Mutating a minibinder against a DUF86 domain-containing protein

The target was a DUF86 domain-containing protein from Alphaproteobacteria.

Target sequence: MPSKASDPYRRLIDIRDNIRFAHSFVEGLTYEAFSGNLLVFYGVTRRLEIISEASRGLPAELKERHSHIQWSAIAGAGNVYRHDNVYRHDYEAVERRLIWGTIHERLPELLAVVEQELAGSSE

Starting binder sequence: QSSKEAKKEFLEFLEKMYEKAQKLIENKFEKGESPENTKTYRKELKDLRKETNKRYEEYLKKQ

Predicted starting complex, target first:
């Protein structure tokens, strides 16, 4: 039986905590304020990289249980915008909109799945 | 002066601002909600956001 110290369990914790951090960074912001705010953009991209990496290592059967999640999009979110490029002035508006959509549309669905799986693991 | 040194200085500044923002968020998670704590948290985070953007605009002008 998987334990709370197991790799899948630790990945679920990392995803949960980093979604909560990402949401705190954008709390109360419009898209326009987000798009013009380097500190927020830098912080959420750092969190998305962690979320993406942790999600890539989740067991296939876990992902199959939750096929409504676009797992490939979550796994690729950290590649769309690397935090080491956030300071470049030529960063495309498309990338900003994509990150905004990930934060507000994909991450809440993922959080619900992660919390469901963590509750099952504690059993 | 090199573009490489200016970039390094800006990235170090950005990392320090991020660490401050991270501590604010961690403290929010630890302290629980009150009107006073929420107001202080929002003001301090807003100030960090403004300072970072100001320094970033200055960095961009040098490039």

All structures and binding outcomes described here were predicted computationally, and none was measured.

The first mutant was I25T/L45M. In the starting binder, which served as the initial reference, I25 on helix 1 lay against target F21, S24 and F25, while L45 on helix 2 grazed target S24. The modelling suggested that this mutant may well bind more tightly than the reference. T25 kept both phenylalanines, and M45 reached target F25. Flexible methionine plausibly suited that ring, though neither mutation was tested separately. This mutant became the reference.

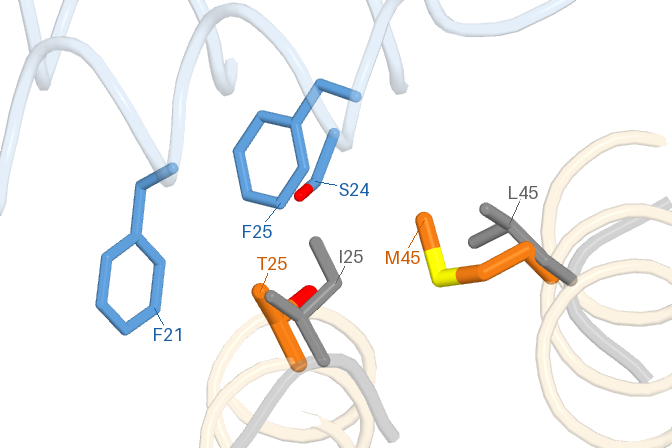
I25T/L45M near target F21, S24 and F25, with old side chains in gray, new ones in orange and target residues in blue. Only one of the repeated predictions is pictured each time, with dashes for its possible hydrogen bonds; the text follows the consensus of the predictions, so the two can differ.

Y18W changed a helix 1 tyrosine that rested against target F25, Y42, G43 and R46 and hydrogen-bonded to target R47. Carrying Y18W, the binder was predicted to be severely impaired in binding. W18 retained only target Y42, and binder N53 lost its hydrogen bonds to the backbone of target G36 and L38. The larger ring probably did not fit the tyrosine's site.

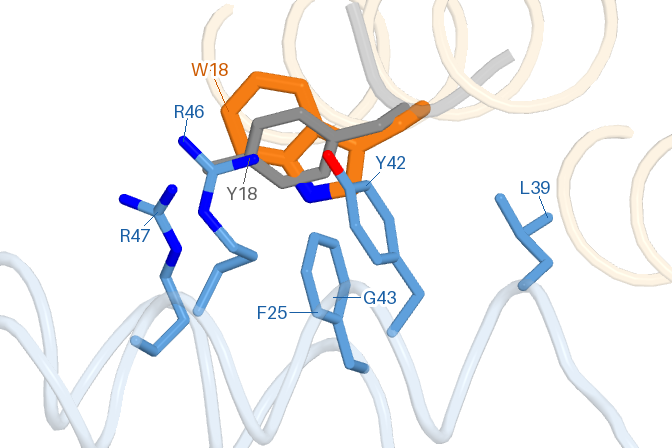
Y18W with target F25, L39, Y42, G43, R46 and R47.

K7L/Y18N replaced the same tyrosine along with binder K7, which touched and hydrogen-bonded to target Y87. Relative to the reference, predicted binding was far worse. L7 still touched Y87 without the bond, N18 met only target Y42, and binder N53 again lost its backbone bonds. Asparagine was probably too short to stand in for tyrosine, although K7L may have contributed.

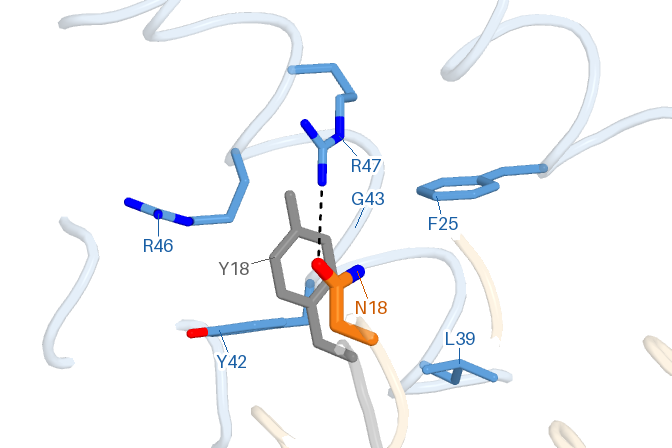
Y18N with target F25, L39, Y42, G43, R46 and R47.

Y18L/R49L/L60Q combined another replacement of Y18 with two on helix 2, where R49 lay along target N37 and V40 and L60 touched target H89. The prediction was that this mutant may well bind far less tightly than the reference. It could not be placed reliably on the target, so no contacts explained the result. Losing Y18 was a likely contributor, and the reference stood.

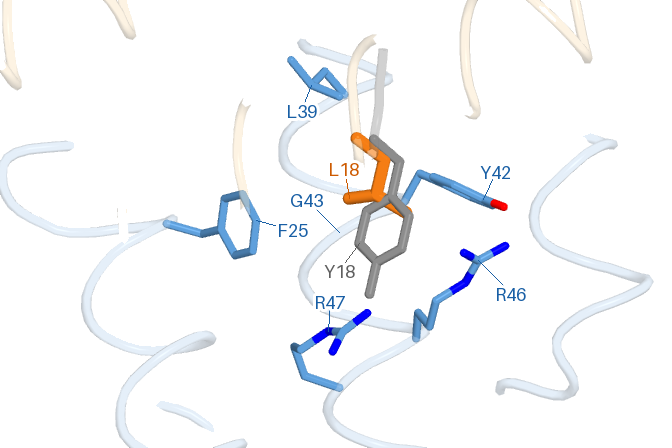
Y18L with target F25, L39, Y42, G43, R46 and R47.

K28N altered a helix 1 lysine that hydrogen-bonded to target S24. With K28N, the binder was computed to be greatly impaired in binding. N28 made no lasting contact, although binder F29 now touched S24. Lysine's reach probably mattered, and perhaps its charge, since it had formed a salt bridge with target E27 in the starting complex.

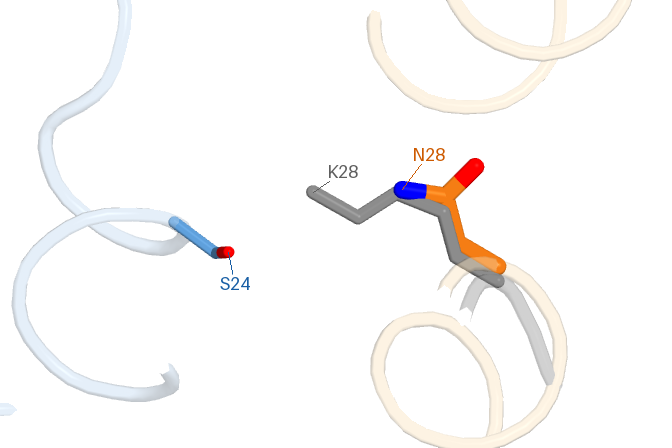
K28N with target S24.

E15Q/Q22M changed two polar residues on helix 1. E15 hydrogen-bonded to target Y42 and formed a salt bridge with target R46, while Q22 hydrogen-bonded to target R47. Relative to the reference, the mutant was expected to bind about the same. Q15 hydrogen-bonded to both Y42 and R46, and M22 lay against target F21, F25 and R47. A neutral polar group seemed adequate at 15, and nonpolar contact may have offset the bond lost at 22. Neither mutation was kept.

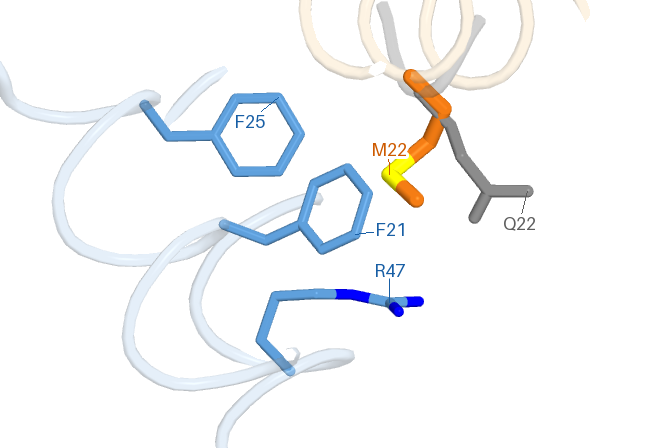
Q22M with target F21, F25 and R47.

M45H/L48H/R49L fell entirely on helix 2, where M45 touched target F25, L48 brushed target L39 and R49 lay along target N37 and V40. The model indicated that this mutant may well bind much less tightly than the reference. No dependable binding arrangement emerged. Polar histidines might have been poor partners for F25 and L39, but R49L could also have been responsible.

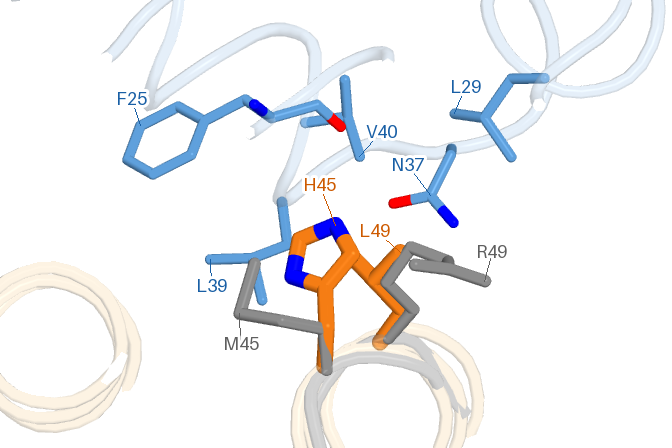
R49L and M45H, laid onto the earlier design's pose, with target F25, L29, N37, L39 and V40.

E15A/Y59F replaced the glutamate that bonded to target Y42 and R46, and a helix 2 tyrosine that only skimmed target Y87. Carrying both, the binder was impaired in predicted binding. F59 settled against Y87, but A15 had no stable target contact. Since glutamine had preserved bonding at 15, the likelier cause was alanine's inability to reach or bond with either partner.

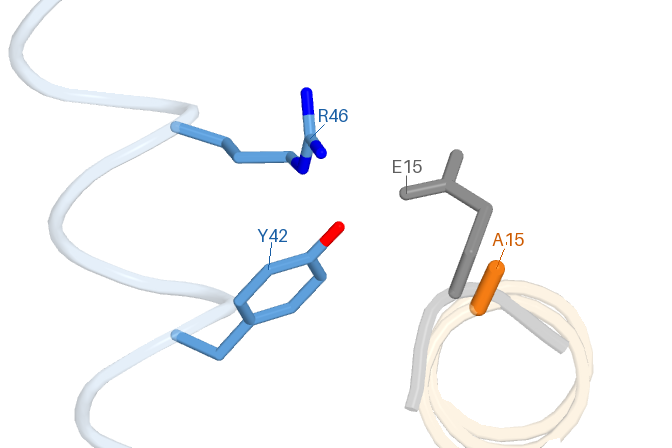
E15A with target Y42 and R46.

Y18F removed just the hydroxyl from the tyrosine that sat among target F25, Y42, G43 and R46 and bonded to target R47. Relative to the reference, Y18F was predicted to bind far worse. F18 touched F25, Y42, G43 and R47, but the hydrogen bond and the R46 contact were gone, as were the backbone bonds of binder N53. A ring alone seemed insufficient, and the hydroxyl may have helped hold the binder in register.

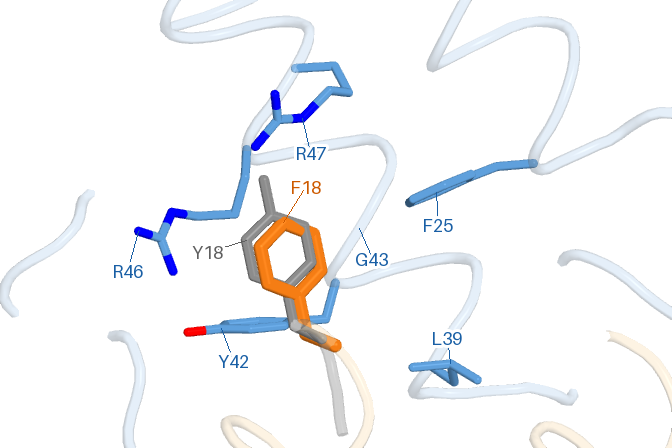
Y18F with target F25, L39, Y42, G43, R46 and R47.

A21L changed a helix 1 alanine that came only marginally close to target F25 and L39. Taken alone, this mutation may well tighten binding over the reference, according to the prediction. L21 pressed against both residues, probably filling a hydrophobic gap. Binder F29 and Y41 also gained a contact and a hydrogen bond, respectively, with target S24. This mutant became the reference.

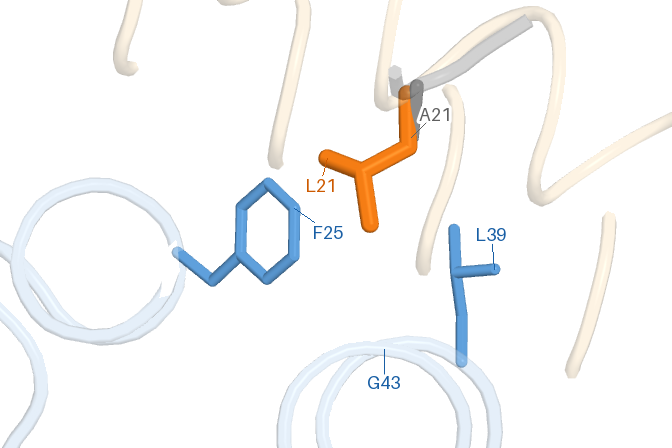
A21L with target F25, L39 and G43.

L21A/Y41W reverted the leucine lying against target F25 and L39 and replaced the helix 2 tyrosine bonded to target S24. With this pair, the binder was impaired in modelled binding. A21 hardly reached its neighbours, while W41 touched target S24 and E27 without the hydrogen bond. Reopening the gap at 21 could account for the decline, leaving the effect of tryptophan uncertain.

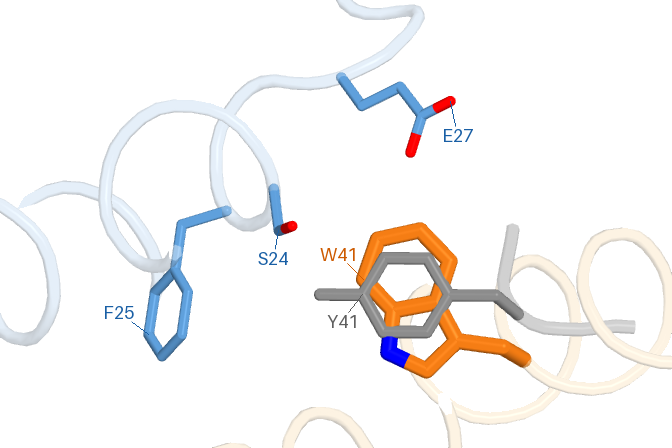
Y41W with target S24, F25 and E27.

E26Q/S34T/R49S spanned the binder. E26 on helix 1 touched target F21, S34 in the loop had no consistent partner, and R49 on helix 2 lay along target N37 and V40. Relative to the reference, the mutant was computed to bind better. Q26 kept F21, T34 stayed clear of the target, and S49 hydrogen-bonded to N37. That bond, or an uncharged side chain beside F21, may have helped, even though binder E33 now sat near the like-charged target E27. All three mutations entered the reference, with none isolated as the cause.

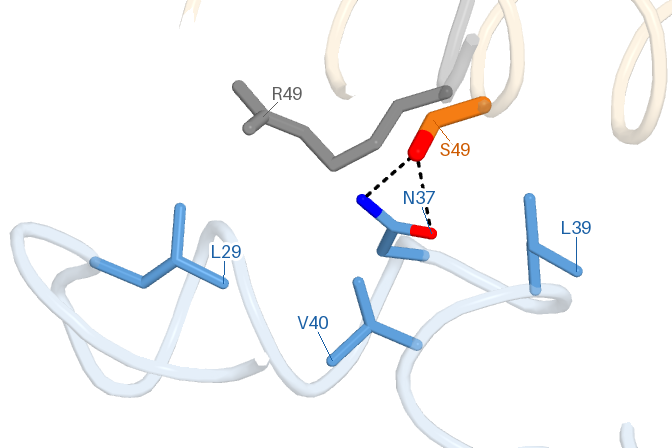
R49S with target L29, N37, L39 and V40.

Y41L/Y59F replaced the binder tyrosines that bonded to target S24 and skimmed target Y87, respectively. The modelling suggested that this mutant may well bind as tightly as the reference. L41 scarcely reached S24, and F59 again rested on Y87. The bond from 41 appeared dispensable, unless F59 compensated for it. The result also pointed to E15A as the cause of the decline in E15A/Y59F. The reference stayed.

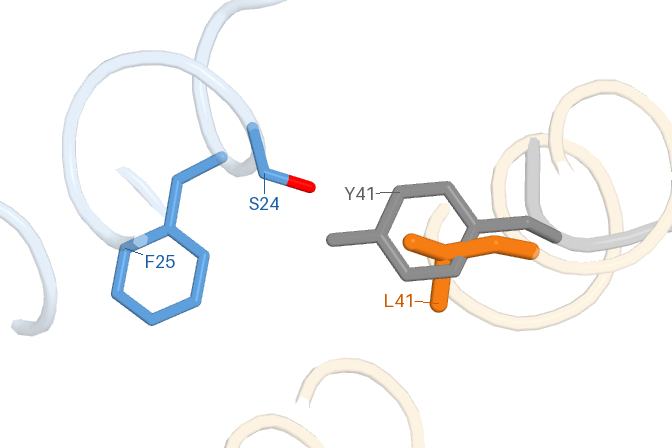
Y41L with target S24 and F25.

S49V/T52Y changed two helix 2 residues: S49 bonded to target N37, and T52 sat against target L38 and L39. Carrying these, the binder was predicted to be heavily impaired in binding. V49 touched N37 without bonding, and Y52 kept both leucines, but binder F10 lost target L38 and binder L21 lost target L39. The bulky tyrosine may have crowded out helix 1, though the missing serine bond could also have mattered.

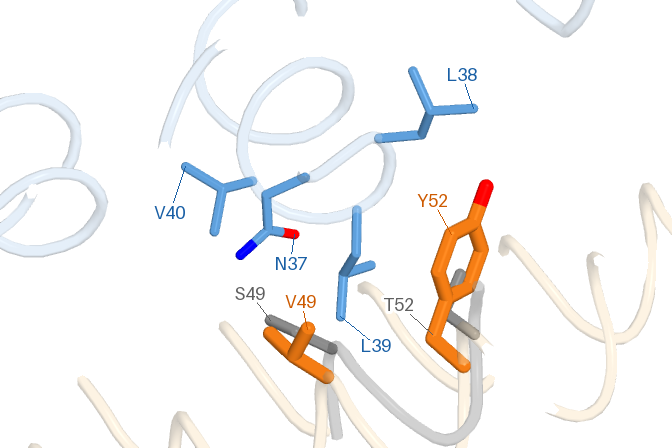
T52Y and S49V with target N37, L38, L39 and V40.

Y18F/Q22E/Q26E replaced Y18 and Q22, both bonded to target R47, and Q26, which touched target F21. Relative to the reference, predicted binding was worse. E22 touched F21 and formed a salt bridge with R47, and E26 kept F21, but F18 met only target G43 and R46. The salt bridge apparently could not make up for the tyrosine, although reverting position 26 may have added to the loss.

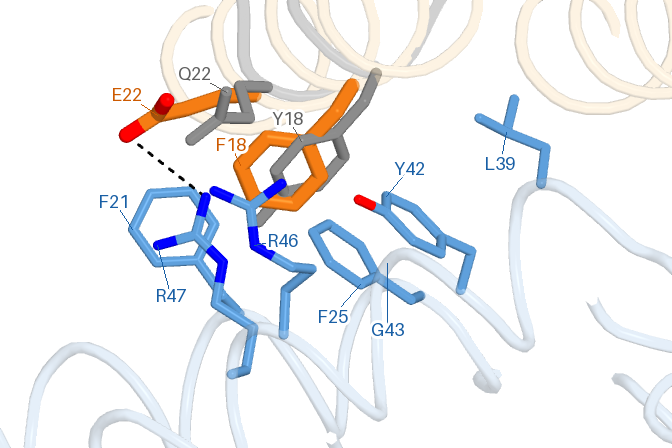
Y18F and Q22E with target F21, F25, L39, Y42, G43, R46 and R47.

K7M/Q22L changed K7, which now touched target Y87 and formed a salt bridge with target D84, and Q22, which bonded to target R47. By prediction, this mutant may well bind about as tightly as the reference. M7 only grazed Y87, and L22 lay against target F21. Neither polar interaction seemed essential, and position 22 again accepted a nonpolar residue. The mutations were not retained.

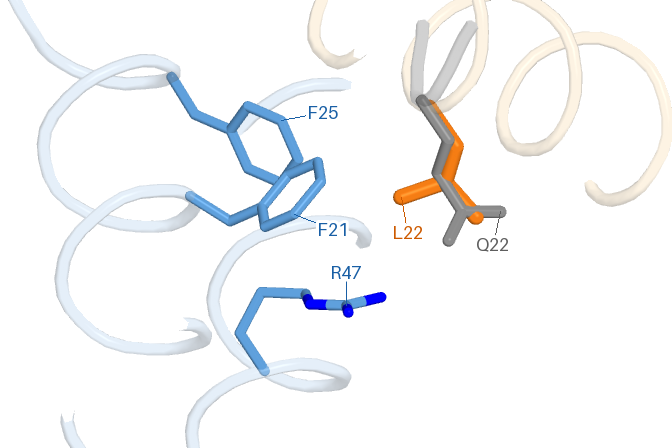
Q22L with target F21, F25 and R47.

R42K altered a helix 2 arginine in faint contact with target E27 and G28. With R42K, the binder was essentially unchanged in computed binding. K42 touched E27, but exchanging one positive side chain for another at the rim probably made little difference. The reference was kept.

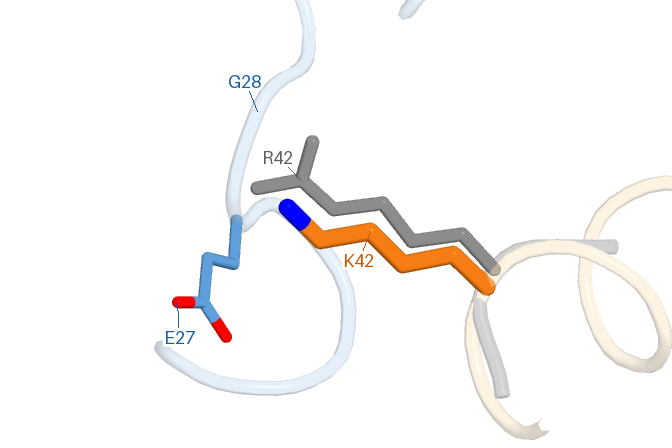
R42K with target E27 and G28.

K7F/R42A replaced that same arginine and the lysine that contacted target D84 and Y87. Relative to the reference, the mutant was expected to bind about the same. F7 rested on Y87 without the salt bridge, and A42 made no persistent contact. Both positions appeared tolerant, and neither mutation was adopted.

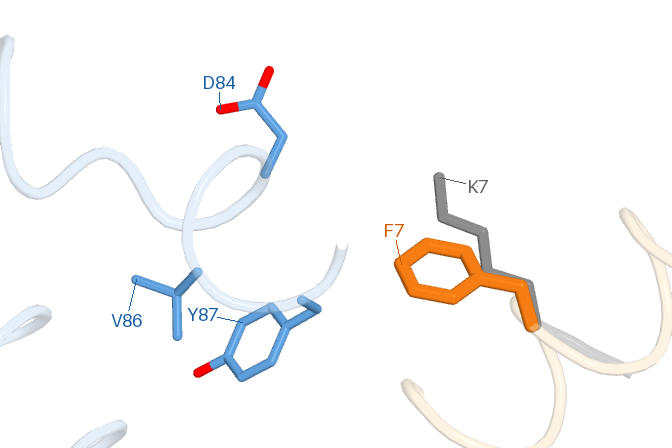
K7F with target D84, V86 and Y87.

The best design was the last reference, carrying A21L/I25T/E26Q/S34T/L45M/R49S. It was predicted to bind far better than the starting binder, with a confidently modelled interface.

Final binder sequence: QSSKEAKKEFLEFLEKMYEKLQKLTQNKFEKGETPENTKTYRKEMKDLSKETNKRYEEYLKKQ

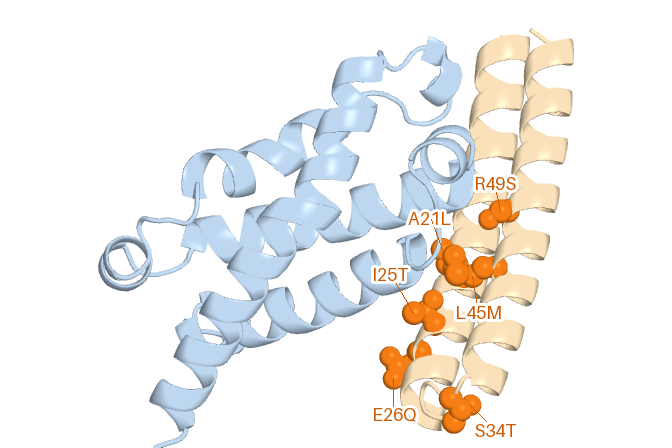
The final complex, with the target in pale blue, the binder in pale orange and side chains that differ from the start as orange spheres.

Above all, the predictions favored tyrosine at binder position 18, with its ring against target F25, Y42, G43 and R46 and its hydroxyl available to target R47. Every mutant that replaced it fared worse. They also favored lysine at 28, reaching target S24 and E27, and a long hydrogen-bonding side chain at 15, glutamate or glutamine, for target Y42 and R46.

Around the hydrophobic patch of target F21, F25 and L39, the predictions favored leucine over alanine at binder position 21, and supported T25 and M45 as a pair. Near target G36 to L39, they favored keeping binder S49 and the compact T52, together with the backbone bonds of N53, which disappeared in several weakened mutants. Binder positions 7, 22, 41, 42 and 59 tolerated some substitution without a predicted gain.

The changes to avoid, by these predictions, were replacing binder Y18, shortening K28 or E15, introducing the S49V/T52Y pair, and combining histidines at 45 and 48 with leucine at 49.